The target is a response regulator receiver domain-containing protein from Paraburkholderia: MIAVIDDDASVREAVKSLITSQGLPVRSYSSAEQFLASSDFHLVTCVVTDIKLEGMSGMQLQHYLRAARCPAPVILMTAYFDESTRGEATAHGAAAYLVKPFSGAELLGEIEKALSSRESP

The starting binder is a nanobody, numbered sequentially along its chain: QVQLVESGGGLVQAGGSLRLSCAASGSISSVSRMGWYRQAPGKQRELVATIDNFGITNYADSVKGRFTISRDNAKNTVYLQMNSLKPEDTAVYYCRHTNFTEGGSVSYWGQGTQVTVSS

The predicted pose of the binder on its target:
Amino acid sequence: MIAVIDDDASVREAVKSLITSQGLPVRSYSSAEQFLASSDFHLVTCVVTDIKLEGMSGMQLQHYLRAARCPAPVILMTAYFDESTRGEATAHGAAAYLVKPFSGAELLGEIEKALSSRESP
Amino acid sequence: QVQLVESGGGLVQAGGSLRLSCAASGSISSVSRMGWYRQAPGKQRELVATIDNFGITNYADSVKGRFTISRDNAKNTVYLQMNSLKPEDTAVYYCRHTNFTEGGSVSYWGQGTQVTVSS
């Protein structure tokens, strides 16, 4: 299933609805810690997370998942473009870096790419 | 239910240091976050620093490099070391503890401790 993490309820529900409309299994969380507390952690196939969160950030979650040997690709969302942050995300292997607002097609395209990459050895 | 006991506030001269403590007791989840927030008169409560059970920290930009958050798991206690204090740091500091479960989260707040930095 796909995990969606954003503390903004409107964005979280919009992204969840978009992914659901494609027939993909999705669960949403208001924080990275809530996601990690769930039993769904082991079933995740892709993580779509906001970078800026009150506690653990989306970037820190990415680092945690890689250290825990979770293979799920991570797509990062941000309301603010920052070249330094984009460079850091890419250097640490983020599957995508999306600046809000982005189109539904843009997000779905990145999810499809990420899911295809996950299945490749 | 989680109970929080804060201590360590007070009056200090600019450039000085203080260490805040917050001891948590009760039903503490295996995944939890503790942190410090502050509220100056006439302003909204703002994040200062957080630390979760994974050791992951988050700091407000205004305190990076001056404040350090740490957690003693055996005592269920979070600390905030505040160095190089400025008059702008004057506020009531609140401890927050958040338990996380599959169904969501529940936050608990301390009563607040006053920090006053004189120029």

The site combines the target's helical residues Glu33, Gln34, Leu36, Ala37, Gln60 and Tyr64 with Arg27 and Tyr29 on a strand and loop residues including Ser38 and Glu54 to Met56. Every structure and binding effect we discuss is computed, not measured. Each design is compared with the template, our best sequence so far.

## Design 1: CDR2 and CDR3

We begin with p.Ile56Gln/p.Thr57Ile/p.Gly103Arg, which is expected to reduce affinity sharply. In the template, Ile56 rests against the target's Met56 and Gln60, Thr57's backbone hydrogen-bonds to that glutamine, and Gly103 grazes the target's Gln34. The variant has no reliable pose, and we cannot single out a cause.

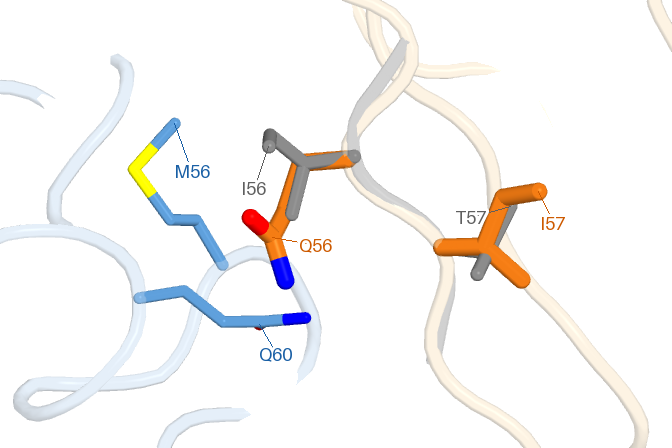
Replacements p.Ile56Gln/p.Thr57Ile overlaid on the template pose near target Met56 and Gln60, with old side chains gray, new ones orange and target residues blue. In every panel, a dashed line is a polar contact in that particular model; the discussion ignores those that don't recur across predictions.

## Design 2: Positions 33 and 57

Next, p.Arg33Gly/p.Thr57His underperforms badly in silico, with no dependable pose. CDR1's Arg33 normally forms a salt bridge with the target's Glu33 and touches its Gly55. Glycine cannot supply that charge, although the change at 57 may also matter.

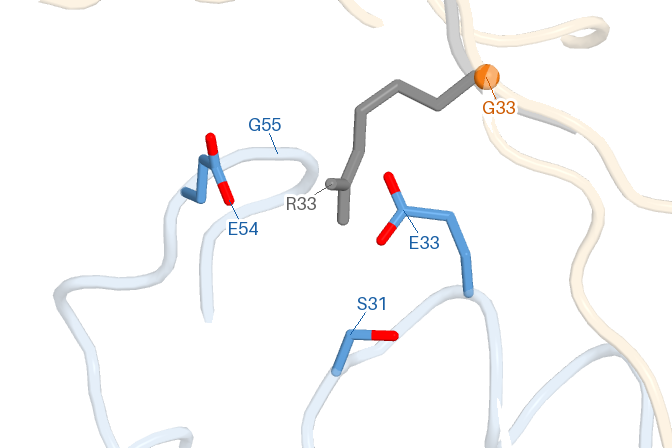
Replacement p.Arg33Gly overlaid on the template pose near target Glu33 and Gly55.

## Design 3: Histidine at 33

On its own, p.Arg33His is expected to reduce affinity greatly. Its placement is uncertain. Histidine is shorter than arginine and mostly neutral, so it probably cannot sustain the salt bridge to the target's Glu33.

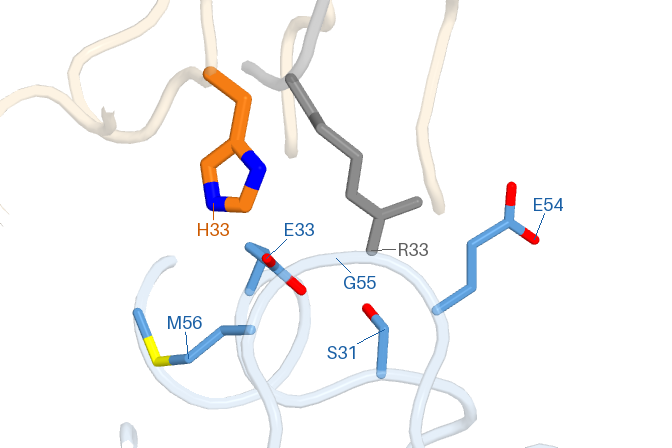
Replacement p.Arg33His near target Glu33, Glu54 and Gly55.

## Design 4: Glutamine at 33

With p.Arg33Gln, the nanobody underperforms in silico. It adopts a different pose, trading the salt bridge for hydrogen bonding to the backbone of the target's Glu54 and Gly55. Together, these variants suggest that position 33 needs a long, positive side chain.

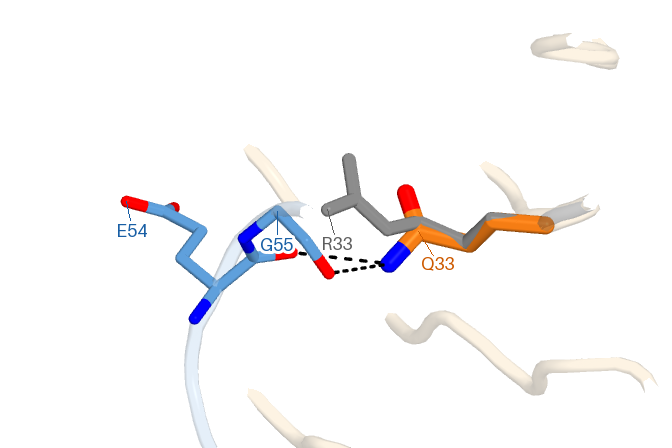
Replacement p.Arg33Gln by target Glu54 and Gly55, with the old binder overlaid on the new pose.

## Design 5: Positions 58 and 99

A large drop in affinity is expected for p.Asn58Asp/p.Asn99Asp, which cannot be placed reliably. The template's Asn58 hydrogen-bonds to the target backbone from Leu53 to Gly55, while Asn99 has no lasting contact. Aspartate lacks the amide's donor group, and extra negative charge may suit this acidic site poorly.

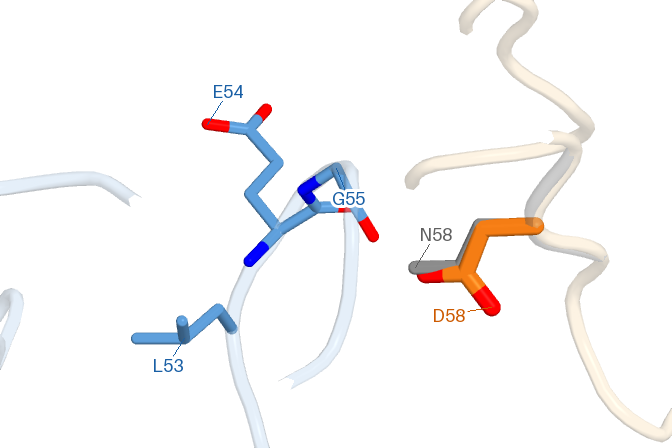
Replacement p.Asn58Asp overlaid on the template pose near target Leu53, Glu54 and Gly55.

## Design 6: Position 56

Now p.Ile56Asn underperforms severely in silico, leaving the pose unresolved. A polar amide replaces the hydrocarbon that lay against the target's Met56 and Gln60. As glutamine here also featured in a poor design, this spot appears to favor nonpolar packing.

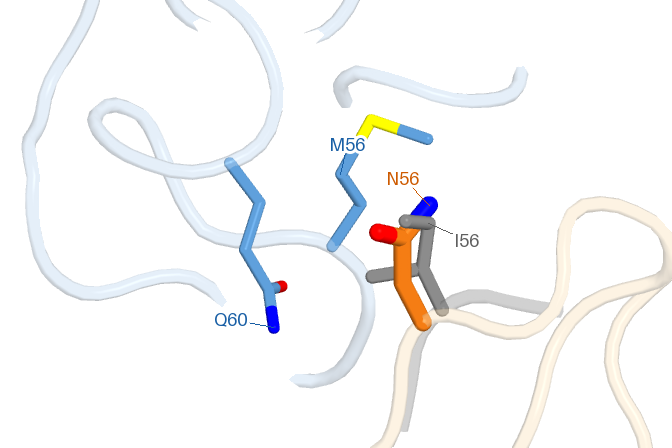
Replacement p.Ile56Asn beside target Met56 and Gln60.

## Design 7: All three CDRs

The combination p.Ser29Phe/p.Asp52His/p.Gly104Ser is expected to enhance affinity and becomes the template. Asp52 put a negative charge beside the target's Glu33. His52 instead hydrogen-bonds to that glutamate and nestles against it and the target's Met56. Relieved repulsion is plausible, though not isolated. Position 29 stays free of steady contact, and 104 still only brushes the target's Gln34.

Elsewhere, Ile56 reaches target Tyr64, Asn58 hydrogen-bonds to target Gln60, and Glu102 meets target Tyr29. The nanobody's Tyr37 and Asn58 lose their hydrogen bonds to target Glu54, and Phe100 leaves target Gln34.

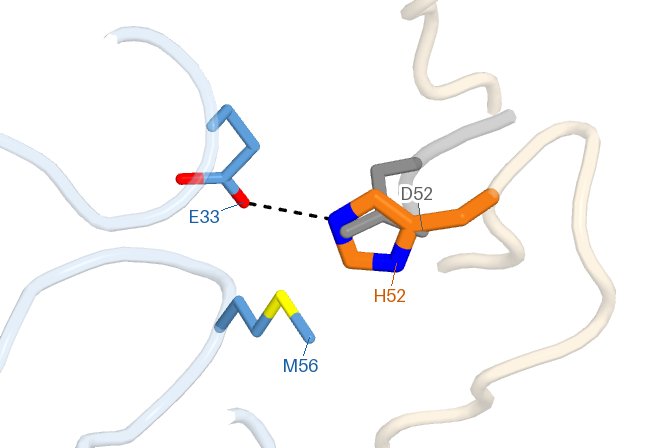
Replacement p.Asp52His beside target Glu33 and Met56.

## Design 8: Position 54

Here p.Phe54Gly underperforms by a wide margin in silico. CDR2's aromatic ring covered the target's Leu36, Met56 and Tyr64, whereas glycine makes no steady contact. Hydrogen bonds to target Glu54 return, but those from His52 to target Glu33 and Asn58 to target Gln60 disappear. The ring seems to be a hydrophobic anchor.

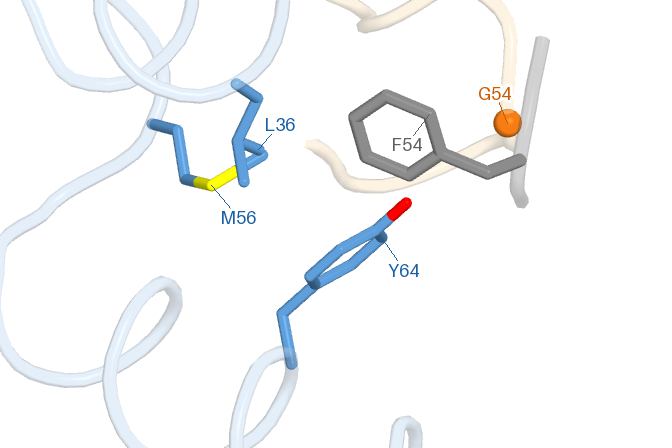
Replacement p.Phe54Gly with target Leu36, Met56 and Tyr64.

## Design 9: Positions 32, 52 and 105

For p.Ser32Asn/p.His52Phe/p.Ser105Ala, we expect greatly reduced affinity. No trustworthy pose emerges. Phenylalanine keeps a ring at 52 but cannot hydrogen-bond to the target's Glu33. That is a likely cost, though the two serines, which had little or no target contact, change too.

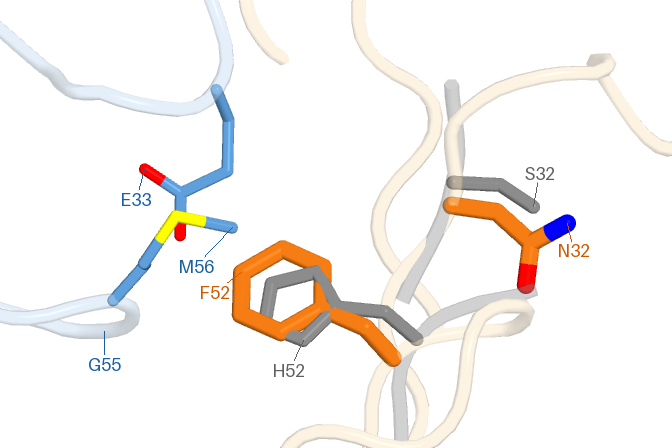
Replacements p.Ser32Asn/p.His52Phe near target Glu33, Gly55 and Met56.

## Design 10: Position 102

In CDR3, p.Glu102Trp underperforms heavily in silico, without a settled pose. Glu102 lies against the target's Tyr29 and Ser38, near its like-charged Asp40. Removing that repulsion might sound helpful, but a bulky indole may not fit this polar edge.

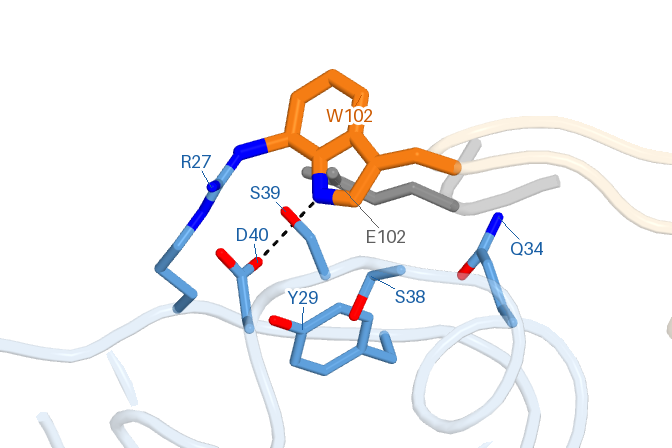
Replacement p.Glu102Trp near target Arg27, Tyr29, Ser38 and Asp40.

## Design 11: Positions 31 and 102

The pair p.Val31Phe/p.Glu102Asp is expected to reduce affinity steeply, and its pose is uncertain. Val31 fits against the target's Glu33, Leu36 and Ala37, where phenylalanine may be too large. Asp102 keeps the charge but has less reach toward the target's Tyr29 and Ser38. Either could be responsible.

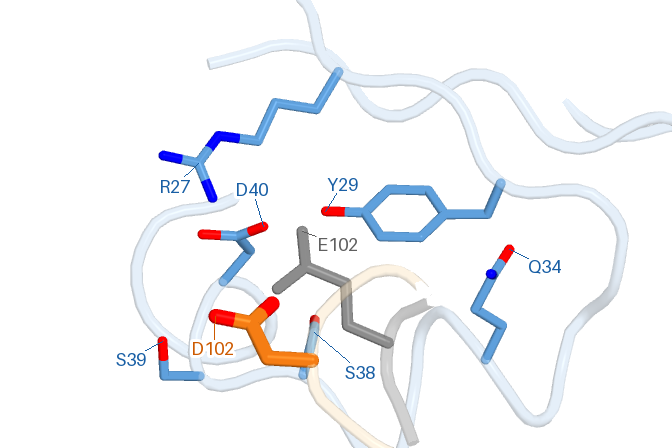
Replacement p.Glu102Asp near target Arg27, Tyr29, Ser38 and Asp40.

## Design 12: Positions 52 and 100

In silico, p.His52Ile/p.Phe100Asn falls far below the template and yields no convincing pose. Both original rings lean on the target's Glu33. Isoleucine cannot make histidine's hydrogen bond, and asparagine offers less packing surface than phenylalanine, so both may contribute.

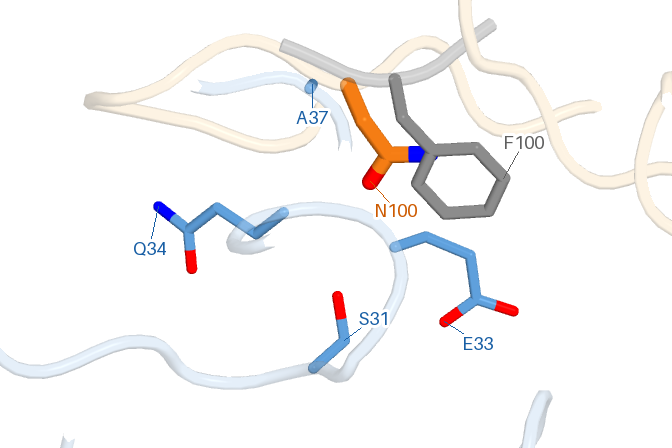
Replacement p.Phe100Asn near target Glu33, Gln34 and Ala37.

## Design 13: Position 31

With p.Val31Ile, expected affinity is essentially unchanged, and the template keeps valine. Isoleucine touches the same target residues, Glu33, Leu36 and Ala37. The extra carbon apparently fits without adding anything useful.

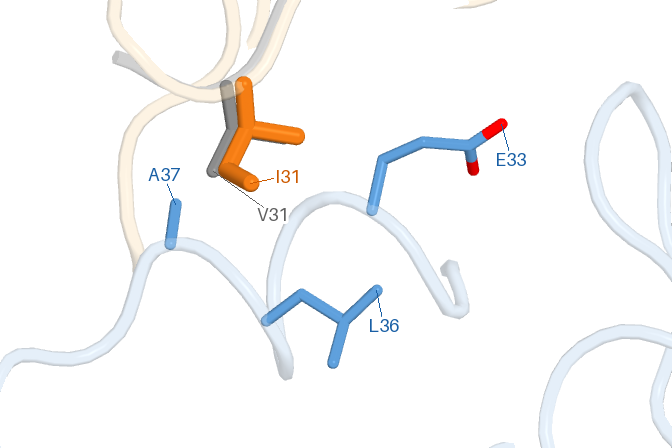
Replacement p.Val31Ile against target Glu33, Leu36 and Ala37.

## Design 14: Positions 100 and 102

Then p.Phe100Arg/p.Glu102Tyr underperforms drastically in silico. Arginine might seem a natural partner for the target's Glu33, which Phe100 touches, but no reliable pose supports that pairing. Tyrosine, like tryptophan earlier, puts a ring where glutamate met the target's Tyr29 and Ser38. We cannot separate their effects.

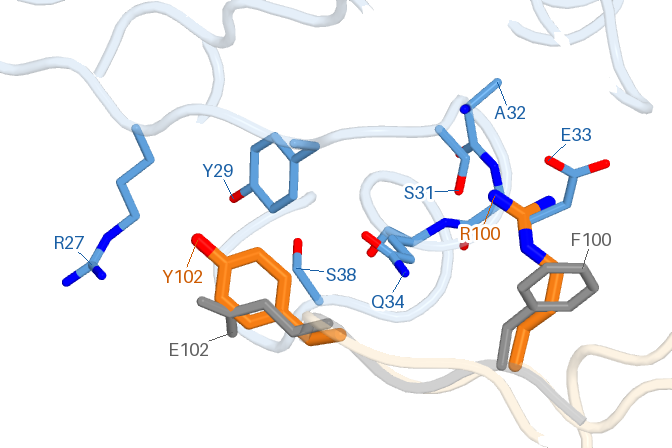
Replacements p.Phe100Arg/p.Glu102Tyr overlaid on the template pose near target Tyr29, Glu33 and Ser38.

## Design 15: Position 103

The single replacement p.Gly103Thr outperforms the template in silico and is carried forward. Both glycine and threonine merely graze the target's Gln34, so contacts do not explain the gain. Threonine might restrict CDR3's flexibility.

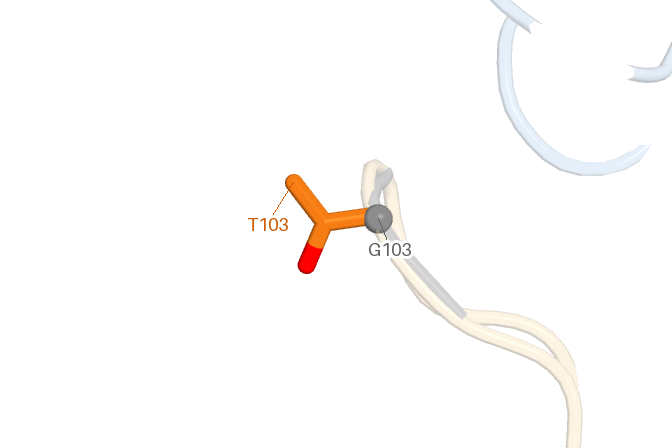
Replacement p.Gly103Thr, with no target residue close enough to draw.

## Design 16: Position 58

We expect p.Asn58Tyr to reduce affinity substantially. Asn58 hydrogen-bonds to the target's Gln60, while tyrosine finds no lasting partner. Taken with the aspartate design, this suggests that a small, neutral amide suits the position.

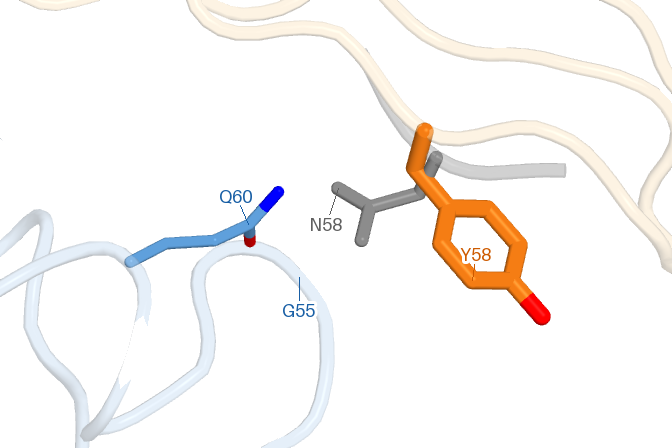
Replacement p.Asn58Tyr near target Gly55 and Gln60.

## Design 17: Position 106

In silico, p.Val106Thr performs about as well as the template, which stays unchanged. Neither of these similarly shaped side chains engages the target steadily, consistent with an indifferent position.

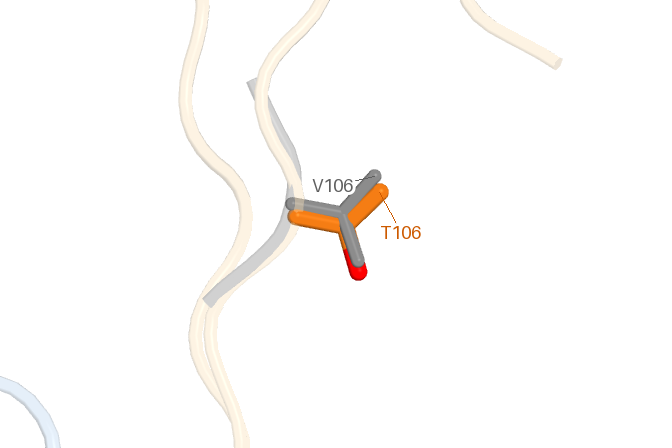
Replacement p.Val106Thr, with no target residue within drawing range.

## Design 18: Positions 30 and 106

Enhanced affinity is expected from p.Ser30Arg/p.Val106Thr, our new template. Ser30 had no steady contact, but Arg30 hydrogen-bonds to the backbone of the target's Leu36 and Ala37 and lies against that alanine. Thr106 remains unengaged and made little difference alone, so arginine probably supplies the gain.

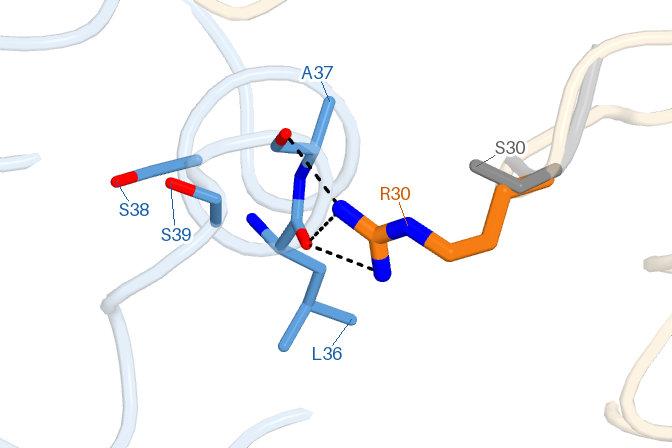
Replacement p.Ser30Arg near target Leu36, Ala37, Ser38 and Ser39.

## What the predictions favor

Design 18 is the best overall and far outperforms the starting nanobody in silico, with a confidently modelled interface. It carries p.Ser29Phe/p.Ser30Arg/p.Asp52His/p.Gly103Thr/p.Gly104Ser/p.Val106Thr.

Its sequence is: QVQLVESGGGLVQAGGSLRLSCAASGSIFRVSRMGWYRQAPGKQRELVATIHNFGITNYADSVKGRFTISRDNAKNTVYLQMNSLKPEDTAVYYCRHTNFTETSSTSYWGQGTQVTVSS

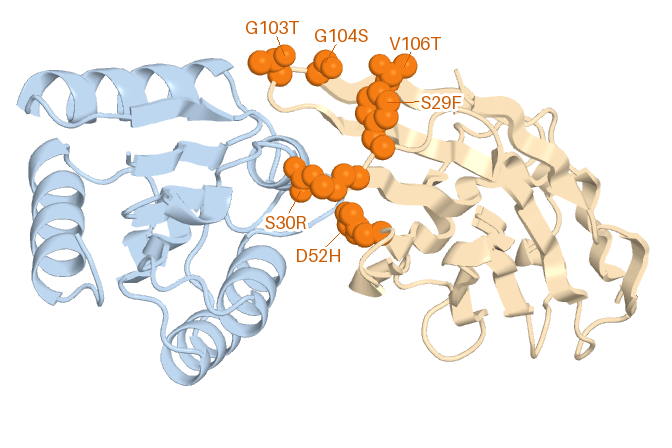
The final complex, with the target pale blue, the nanobody pale orange and side chains that differ from the start as orange spheres.

The predictions favor surrounding the target's Glu33 with a positive Arg33, a hydrogen-bonding His52 and the ring of Phe100. The target's patch of Leu36, Met56 and Tyr64 calls for an aromatic residue at binder position 54 and a nonpolar one at 56. Asn58 and the backbone of Thr57 supply hydrogen bonds to the target's Gln60.

Around the target's Ala37, the predictions favor valine or isoleucine at 31 and arginine at 30, long enough to reach the backbone. Glutamate suits 102, forming a salt bridge with the target's Arg27 in the final model, and threonine is preferred over glycine at 103.

They argue against losing the charge at 33, stripping the ring from 54, making 56 polar, or putting bulky aromatics at 58 or 102. Less certainly, since those replacements came in combinations, they also discourage acidic or purely nonpolar side chains at 52.